Student: The target is UPF0102 protein EA412_04760 from Bacteroidota: MSMENLEKGKKGEKLAKEYLLNKGYSIIAENWRSGRSEIDIIAKIENTLVFAEVKTRSTDYFGHPEESIGKQKKKMLQRGANNFLEDYAFEVEVRFDVISIIITNTQRKIYHIEDAFFMIEDDEGFRSVD

The starting binder is a nanobody, numbered sequentially: QVQLQESGGGLVQAGGSLRLSCAASGSNLRILVADWDRQAPGKQRELVATINSDGITNYADSVKGRFTISRDNAKNTVYLQMNSLKPEDTAVYYCNALIYTGGLRLRFYWGQGTQVTVSS

Co-folded model of the target and the binder:
Amino acid sequence: MSMENLEKGKKGEKLAKEYLLNKGYSIIAENWRSGRSEIDIIAKIENTLVFAEVKTRSTDYFGHPEESIGKQKKKMLQRGANNFLEDYAFEVEVRFDVISIIITNTQRKIYHIEDAFFMIEDDEGFRSVD
Amino acid sequence: QVQLQESGGGLVQAGGSLRLSCAASGSNLRILVADWDRQAPGKQRELVATINSDGITNYADSVKGRFTISRDNAKNTVYLQMNSLKPEDTAVYYCNALIYTGGLRLRFYWGQGTQVTVSS
């Protein structure tokens, strides 16, 4: 039911944060919003700024990274990252990650897909399909 | 030119305390996130503590309850208060930060490190 799904989603985001911290990431922001865009986790690792989408699931299904995130969600993530960065000249690498959290009654599994898709510039090669 | 300088390291007996400082030199700075990392001889660098621009902190499990990260935005300085020190805390401690300057520049900065040695 929707209450259980909300709690699994919040637990999934907490697990993703703990996972990233244990891997040496530091957390810049959680549930960061700009306009319509929301980014679940903004983190850094070494010289890389990471924008991560957290997907919480009740089954151990794992698809191709780009196929696990719809085209509209990719666009919203890219717009959110662009908004986060647009007021800065920067010398940082940027990476988009997906963290899939599987929560069942008996197990919790984490699949971290680094570099799940690329940032697309608005004026140079942007396409509505991608 | 922004630089990070660590200070406050040294030799201390087990059970003792030290306070590390990481000062960012420069004007019109905003630290978006700052970390203390450490590296013991022969080991990989590990994240110890982190603090973001909202003051939200996170700690490695090995230091929870003993170490406290804090920041003074007016001085552009980040602190690590280390209590109940153990020989296992012996390492070079590095600060690093993602910093926005008033010239619209966002960059990562790393300090040179300060040695902490905890004797048994």

How does it sit?

Tutor: All structures and binding effects here are computed, not measured. The binder's Val33 and Asn52 rest on target Ile28, while its Asp35 and Asn96 engage target Lys44. In CDR3, Tyr100 lies against target Tyr88, Leu104 and Leu106 make backbone hydrogen bonds along target Ala89 to Glu91, and Phe108 nestles among target Lys44, Asn47, Thr48 and Val92.

Student: Is changing the binder's aspartate 35 to asparagine and arginine 105 to aspartate deleterious?

Tutor: Yes, severely, by prediction; no reliable pose emerges. Asp35 hydrogen-bonds to target Ser26 and forms a salt bridge with Lys44, which neutral asparagine cannot keep. Arg105 only grazes target Ala89, but an acid there might repel nearby Glu91.

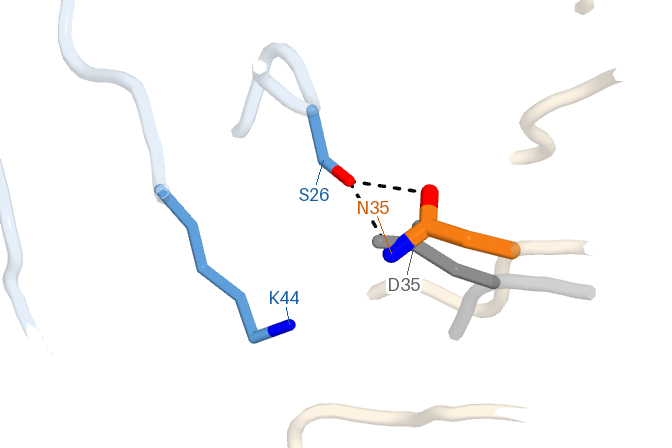
Aspartate 35 to asparagine near target Ser26 and Lys44, with the old side chain gray, the new orange and target residues blue. In every panel, a dashed line is a polar contact in that particular model; a bond that most other predictions lack is treated as absent in the text.

Student: Do arginine 105 to tyrosine and arginine 107 to lysine favour binding or disfavour it?

Tutor: Neither, the predictions suggest. Tyr105 settles against target Ala89, Lys107 preserves the salt bridge to target Glu91, and the binder's Phe108 gains target Leu49. The added packing brings no clear benefit, so the starting sequence remains the working design.

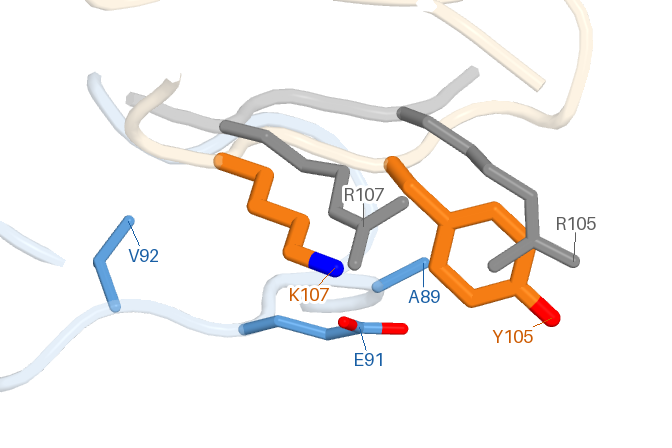
Arginine 105 to tyrosine and arginine 107 to lysine, with target Ala89, Glu91 and Val92.

Student: Categorise threonine 50 to phenylalanine with phenylalanine 108 to tyrosine: affinity-enhancing, reducing or neutral?

Tutor: Strongly reducing, as modelled, with no dependable placement. Thr50 in CDR2 sits against target Ser26, where a ring may not fit. Tyrosine adds a hydroxyl that may be hard to accommodate near target Val92.

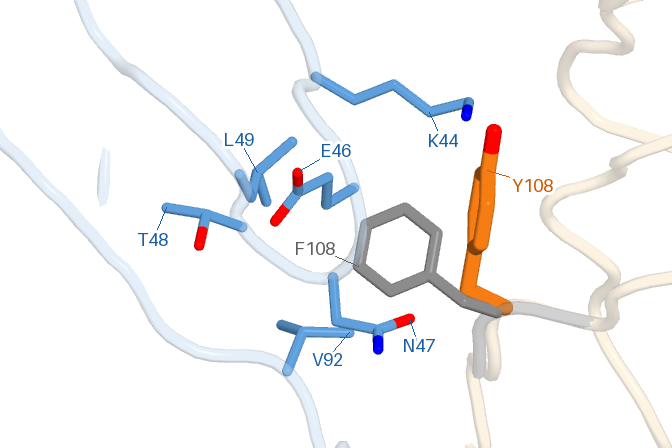
Phenylalanine 108 to tyrosine, overlaid on the earlier pose, near target Lys44, Asn47 and Val92.

Student: Is the mutant with valine 33 to tyrosine and leucine 98 to aspartate stronger or weaker than the working design?

Tutor: Much weaker, in prediction, and its position is uncertain. Tyrosine could crowd target Ile28 and Lys44, which Val33 in CDR1 contacts. Leu98 brushes target Ile28, Leu49 and Val92, hydrophobic surroundings that probably suit a charge poorly.

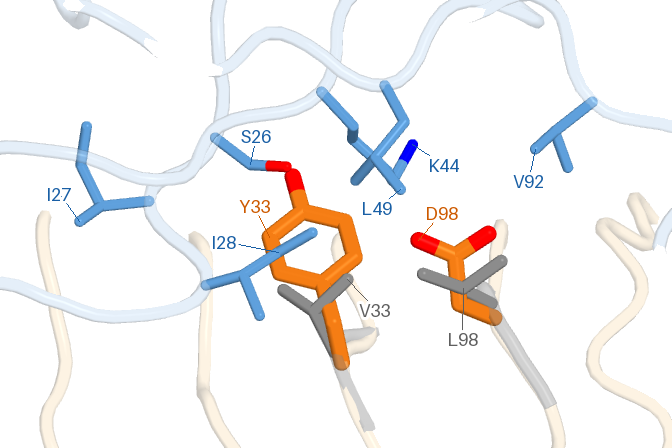
Valine 33 to tyrosine and leucine 98 to aspartate, overlaid on the earlier pose, near target Ile28, Lys44 and Leu49.

Student: True or false: arginine 30 to leucine with phenylalanine 108 to threonine would outperform the working design.

Tutor: False; it is expected to underperform badly, with no convincing pose. Leucine cannot reproduce Arg30's hydrogen bond to target Tyr88, and threonine is probably too short to fill Phe108's space.

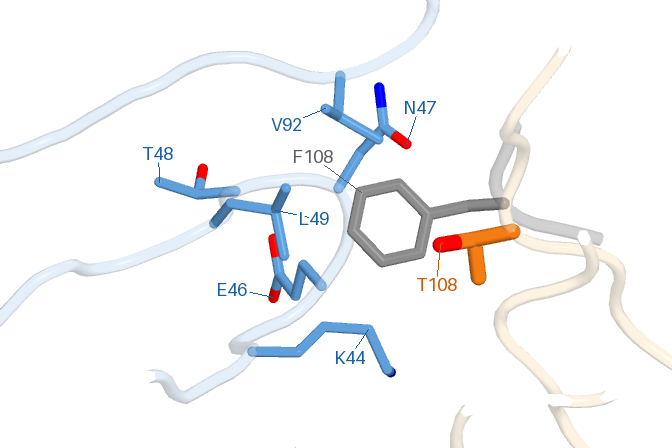
Phenylalanine 108 to threonine near target Lys44, Asn47 and Val92.

Student: With serine 53 to alanine and tyrosine 100 to isoleucine, does the binder become less sticky?

Tutor: No, it is predicted to become far stickier, and this becomes the working design. Position 53 in CDR2 makes no lasting target contact either way. Ile100 leans on target Tyr88 as tyrosine did. A compact hydrophobic group may fit that ring better, but the contacts do not explain so large a gain or say which substitution supplies it.

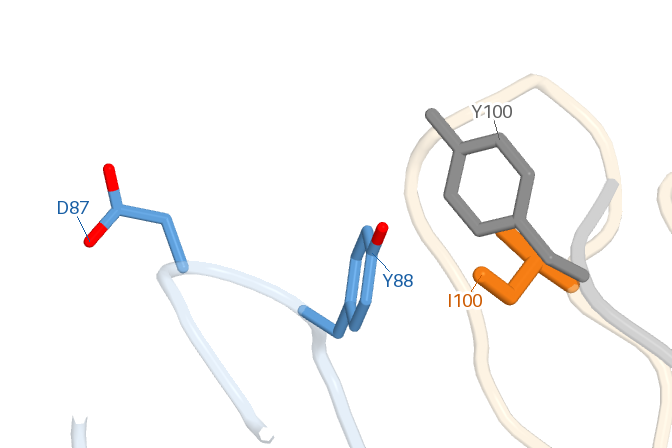
Tyrosine 100 to isoleucine beside target Asp87 and Tyr88.

Student: Is asparagine 52 to aspartate with leucine 98 to aspartate deleterious?

Tutor: Yes, heavily so in the model, which finds no trustworthy pose. Asn52 hydrogen-bonds to the backbone of target Ile28, and aspartate lacks its side-chain donor. Asp98 again brings charge toward hydrophobic target residues. Either could be responsible.

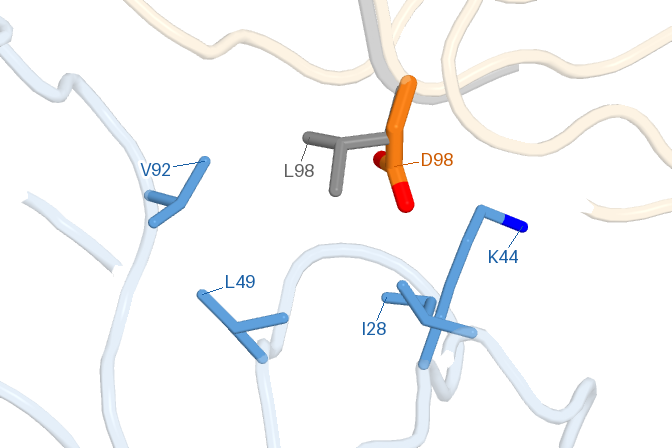
Leucine 98 to aspartate, overlaid on the earlier pose, near target Ile28, Lys44, Leu49 and Val92.

Student: Do aspartate 35 to glutamine and leucine 106 to tryptophan favour binding or disfavour it?

Tutor: They are predicted to disfavour it sharply, leaving the arrangement unresolved. Glutamine, like asparagine, gives up the charge that pairs with target Lys44. Leu106 now fits against target Tyr88 and Phe90, where tryptophan may be too bulky.

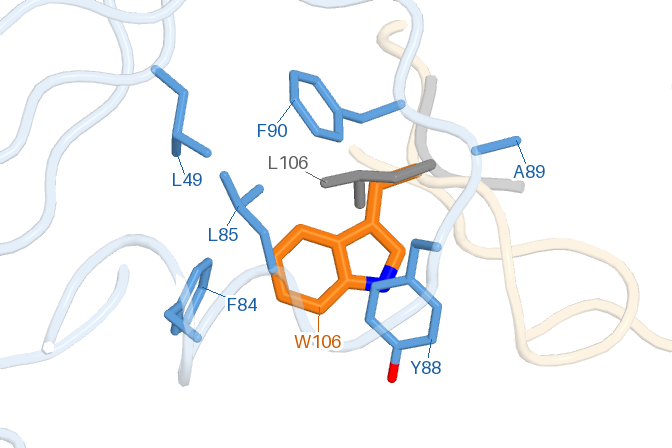
Leucine 106 to tryptophan, overlaid on the earlier pose, near target Phe84, Tyr88 and Phe90.

Student: How would you categorise leucine 32 to isoleucine with phenylalanine 108 to tyrosine?

Tutor: As greatly reducing predicted affinity, without a credible pose. Leu32 in CDR1 only skims target Ile28 and Phe84, though different branching could disturb its loop. Tyr108 recurs with a different partner, raising suspicion of its hydroxyl without isolating it.

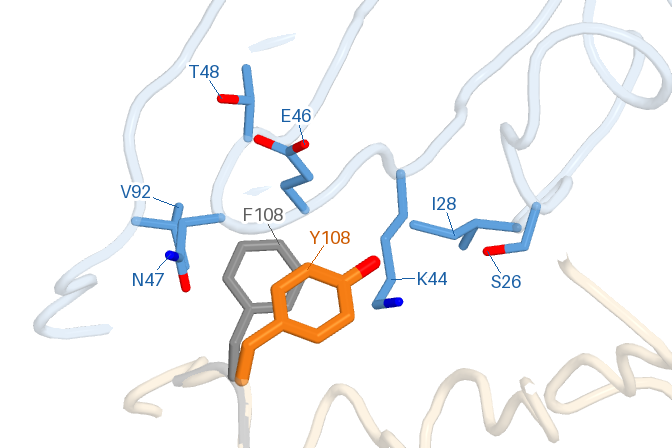
Phenylalanine 108 to tyrosine, overlaid on the earlier pose, near target Ile28, Lys44, Asn47 and Val92.

Student: Is the mutant with asparagine 96 to lysine and phenylalanine 108 to glycine stronger or weaker?

Tutor: Far weaker, computationally, with no assured placement. Asn96 hydrogen-bonds to target Lys44, so lysine would bring like charges together. Glycine removes all of Phe108's side-chain packing.

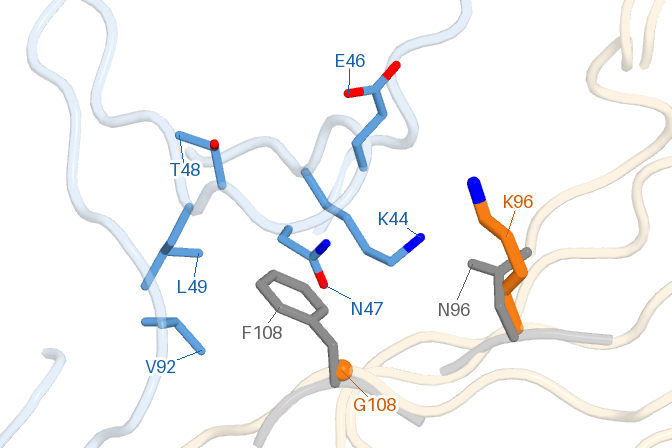
Asparagine 96 to lysine and phenylalanine 108 to glycine, overlaid on the earlier pose, near target Lys44, Asn47 and Val92.

Student: True or false: isoleucine 56 to threonine with leucine 104 to arginine would outperform the working design.

Tutor: False; it is predicted to fall far behind, and no pose is reliable. Ile56 has no persistent target contact, and Leu104 holds target Ala89 through its backbone, which arginine could also do. The contacts leave this loss unexplained.

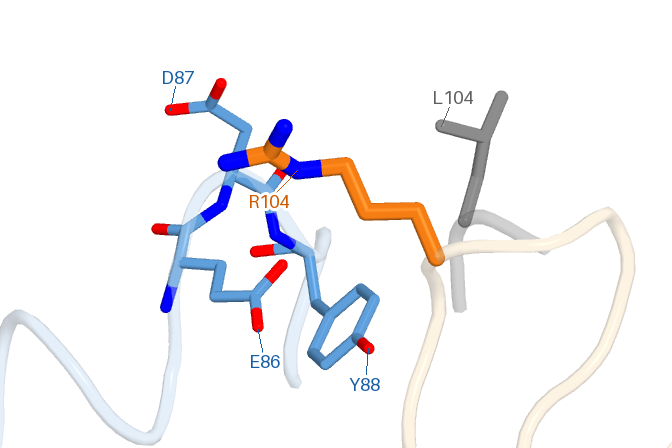
Leucine 104 to arginine, overlaid on the earlier pose, near target Glu86, Asp87 and Tyr88.

Student: With aspartate 54 to glutamate and phenylalanine 108 to methionine, does the binder become less sticky?

Tutor: No, it is modelled as stickier, and becomes the working design. Neither acid at 54 holds a steady target contact. Met108 keeps target Lys44, Asn47 and Val92 while letting go of Thr48. Its flexible, nonpolar chain may adapt better than a ring, though Glu54 could contribute indirectly.

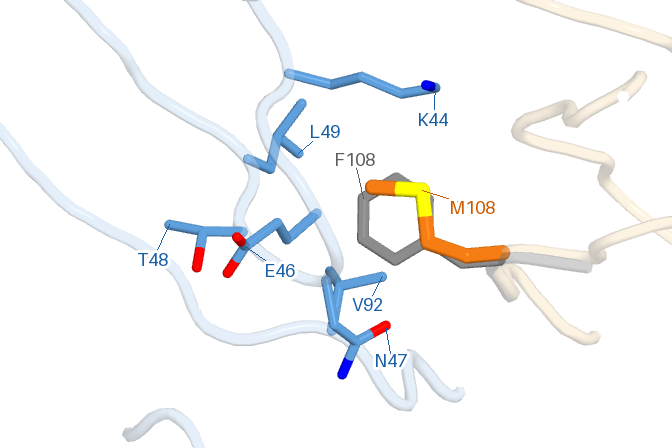
Phenylalanine 108 to methionine among target Lys44, Asn47, Thr48 and Val92.

Student: Is isoleucine 100 to asparagine with glycine 102 to serine deleterious?

Tutor: Yes, predicted binding declines. Asn100 merely grazes target Glu86 and Tyr88, while position 102 still makes no steady contact. The binder's Leu106 also loses its packing against target Tyr88 and Phe90, and Asn52 against target Ile28. Hydrophobic support at 100 may steady the interface, although serine could also reshape the loop.

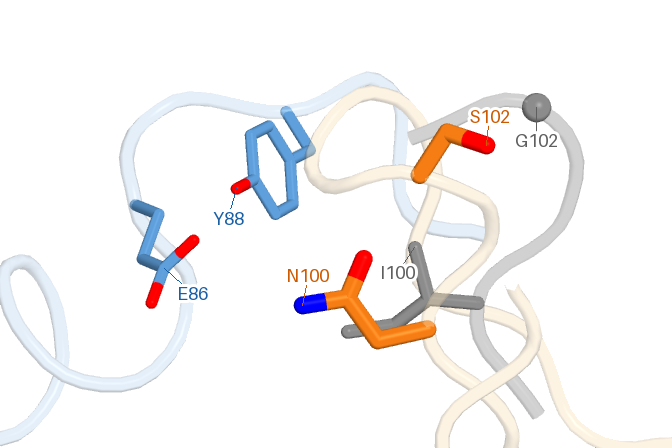
Isoleucine 100 to asparagine and glycine 102 to serine, with target Glu86 and Tyr88.

Student: Do leucine 104 to isoleucine and leucine 106 to proline favour binding or disfavour it?

Tutor: They strongly disfavour it in the prediction, which yields no dependable pose. Both leucines bond to the backbone of target Ala89, and Leu106 also to Glu91. Proline lacks a backbone NH and probably disrupts that pairing; isoleucine's effect cannot be separated.

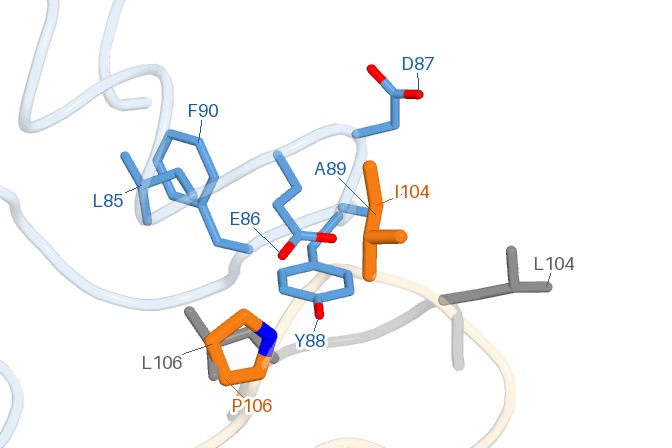
Leucine 104 to isoleucine and leucine 106 to proline, overlaid on the earlier pose, near target Tyr88, Ala89 and Phe90.

Student: Where do asparagine 52 to threonine and glycine 103 to arginine fall: enhancing, reducing or neutral?

Tutor: Steeply reducing for computed affinity, with the pose in doubt. Threonine may not reach the backbone of target Ile28. Gly103 lightly touches target Tyr88, and arginine could crowd it or strain the loop.

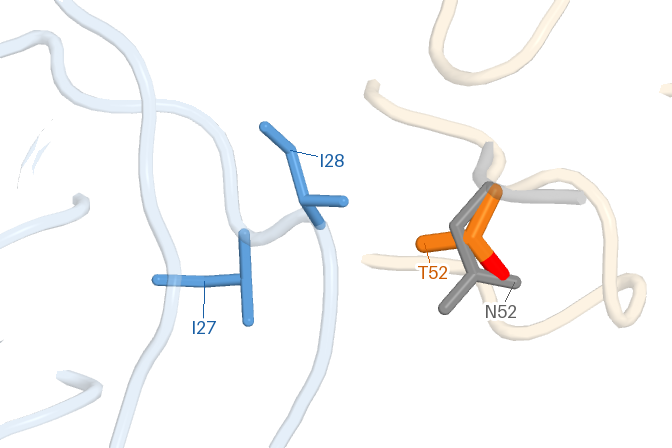
Asparagine 52 to threonine, overlaid on the earlier pose, beside target Ile27 and Ile28.

Student: Which design is best overall?

Tutor: The one carrying Ala53, Glu54, Ile100 and Met108. It is predicted to bind far better than the start, with moderate confidence in its interface: QVQLQESGGGLVQAGGSLRLSCAASGSNLRILVADWDRQAPGKQRELVATINAEGITNYADSVKGRFTISRDNAKNTVYLQMNSLKPEDTAVYYCNALIITGGLRLRMYWGQGTQVTVSS

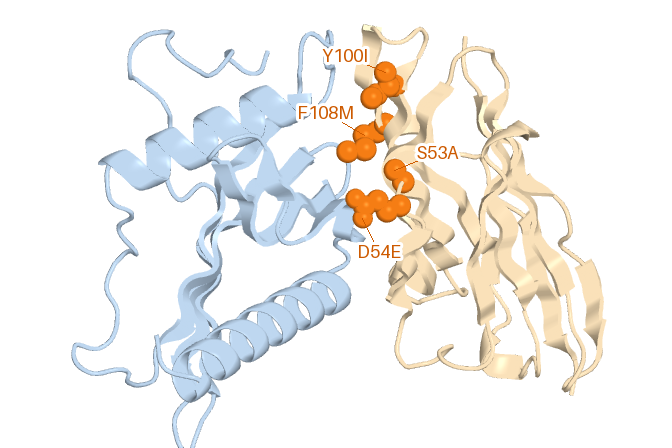
The final complex, target pale blue and binder pale orange, with side chains that differ from the start as orange spheres.

Student: What does this target want from a binder?

Tutor: The predictions favour keeping Asp35 and Asn96 against target Lys44, and compact Val33 and hydrogen-bonding Asn52 against target Ile28. Around target Tyr88 they favour Arg30's hydrogen bond and aliphatic side chains at 100 and 106. Leu104 and Leu106 supply backbone pairing along target Ala89 to Glu91, with a positive residue at 107 facing Glu91. Position 108 appears to suit a sizeable nonpolar side chain, such as methionine.

Since the substitutions come in pairs, individual verdicts remain inferences. The predictions argue against neutralising Asp35, placing charge at 96 or 98, enlarging 33, 50 or 106, putting proline at 106 or asparagine at 100, and using tyrosine or a small residue at 108.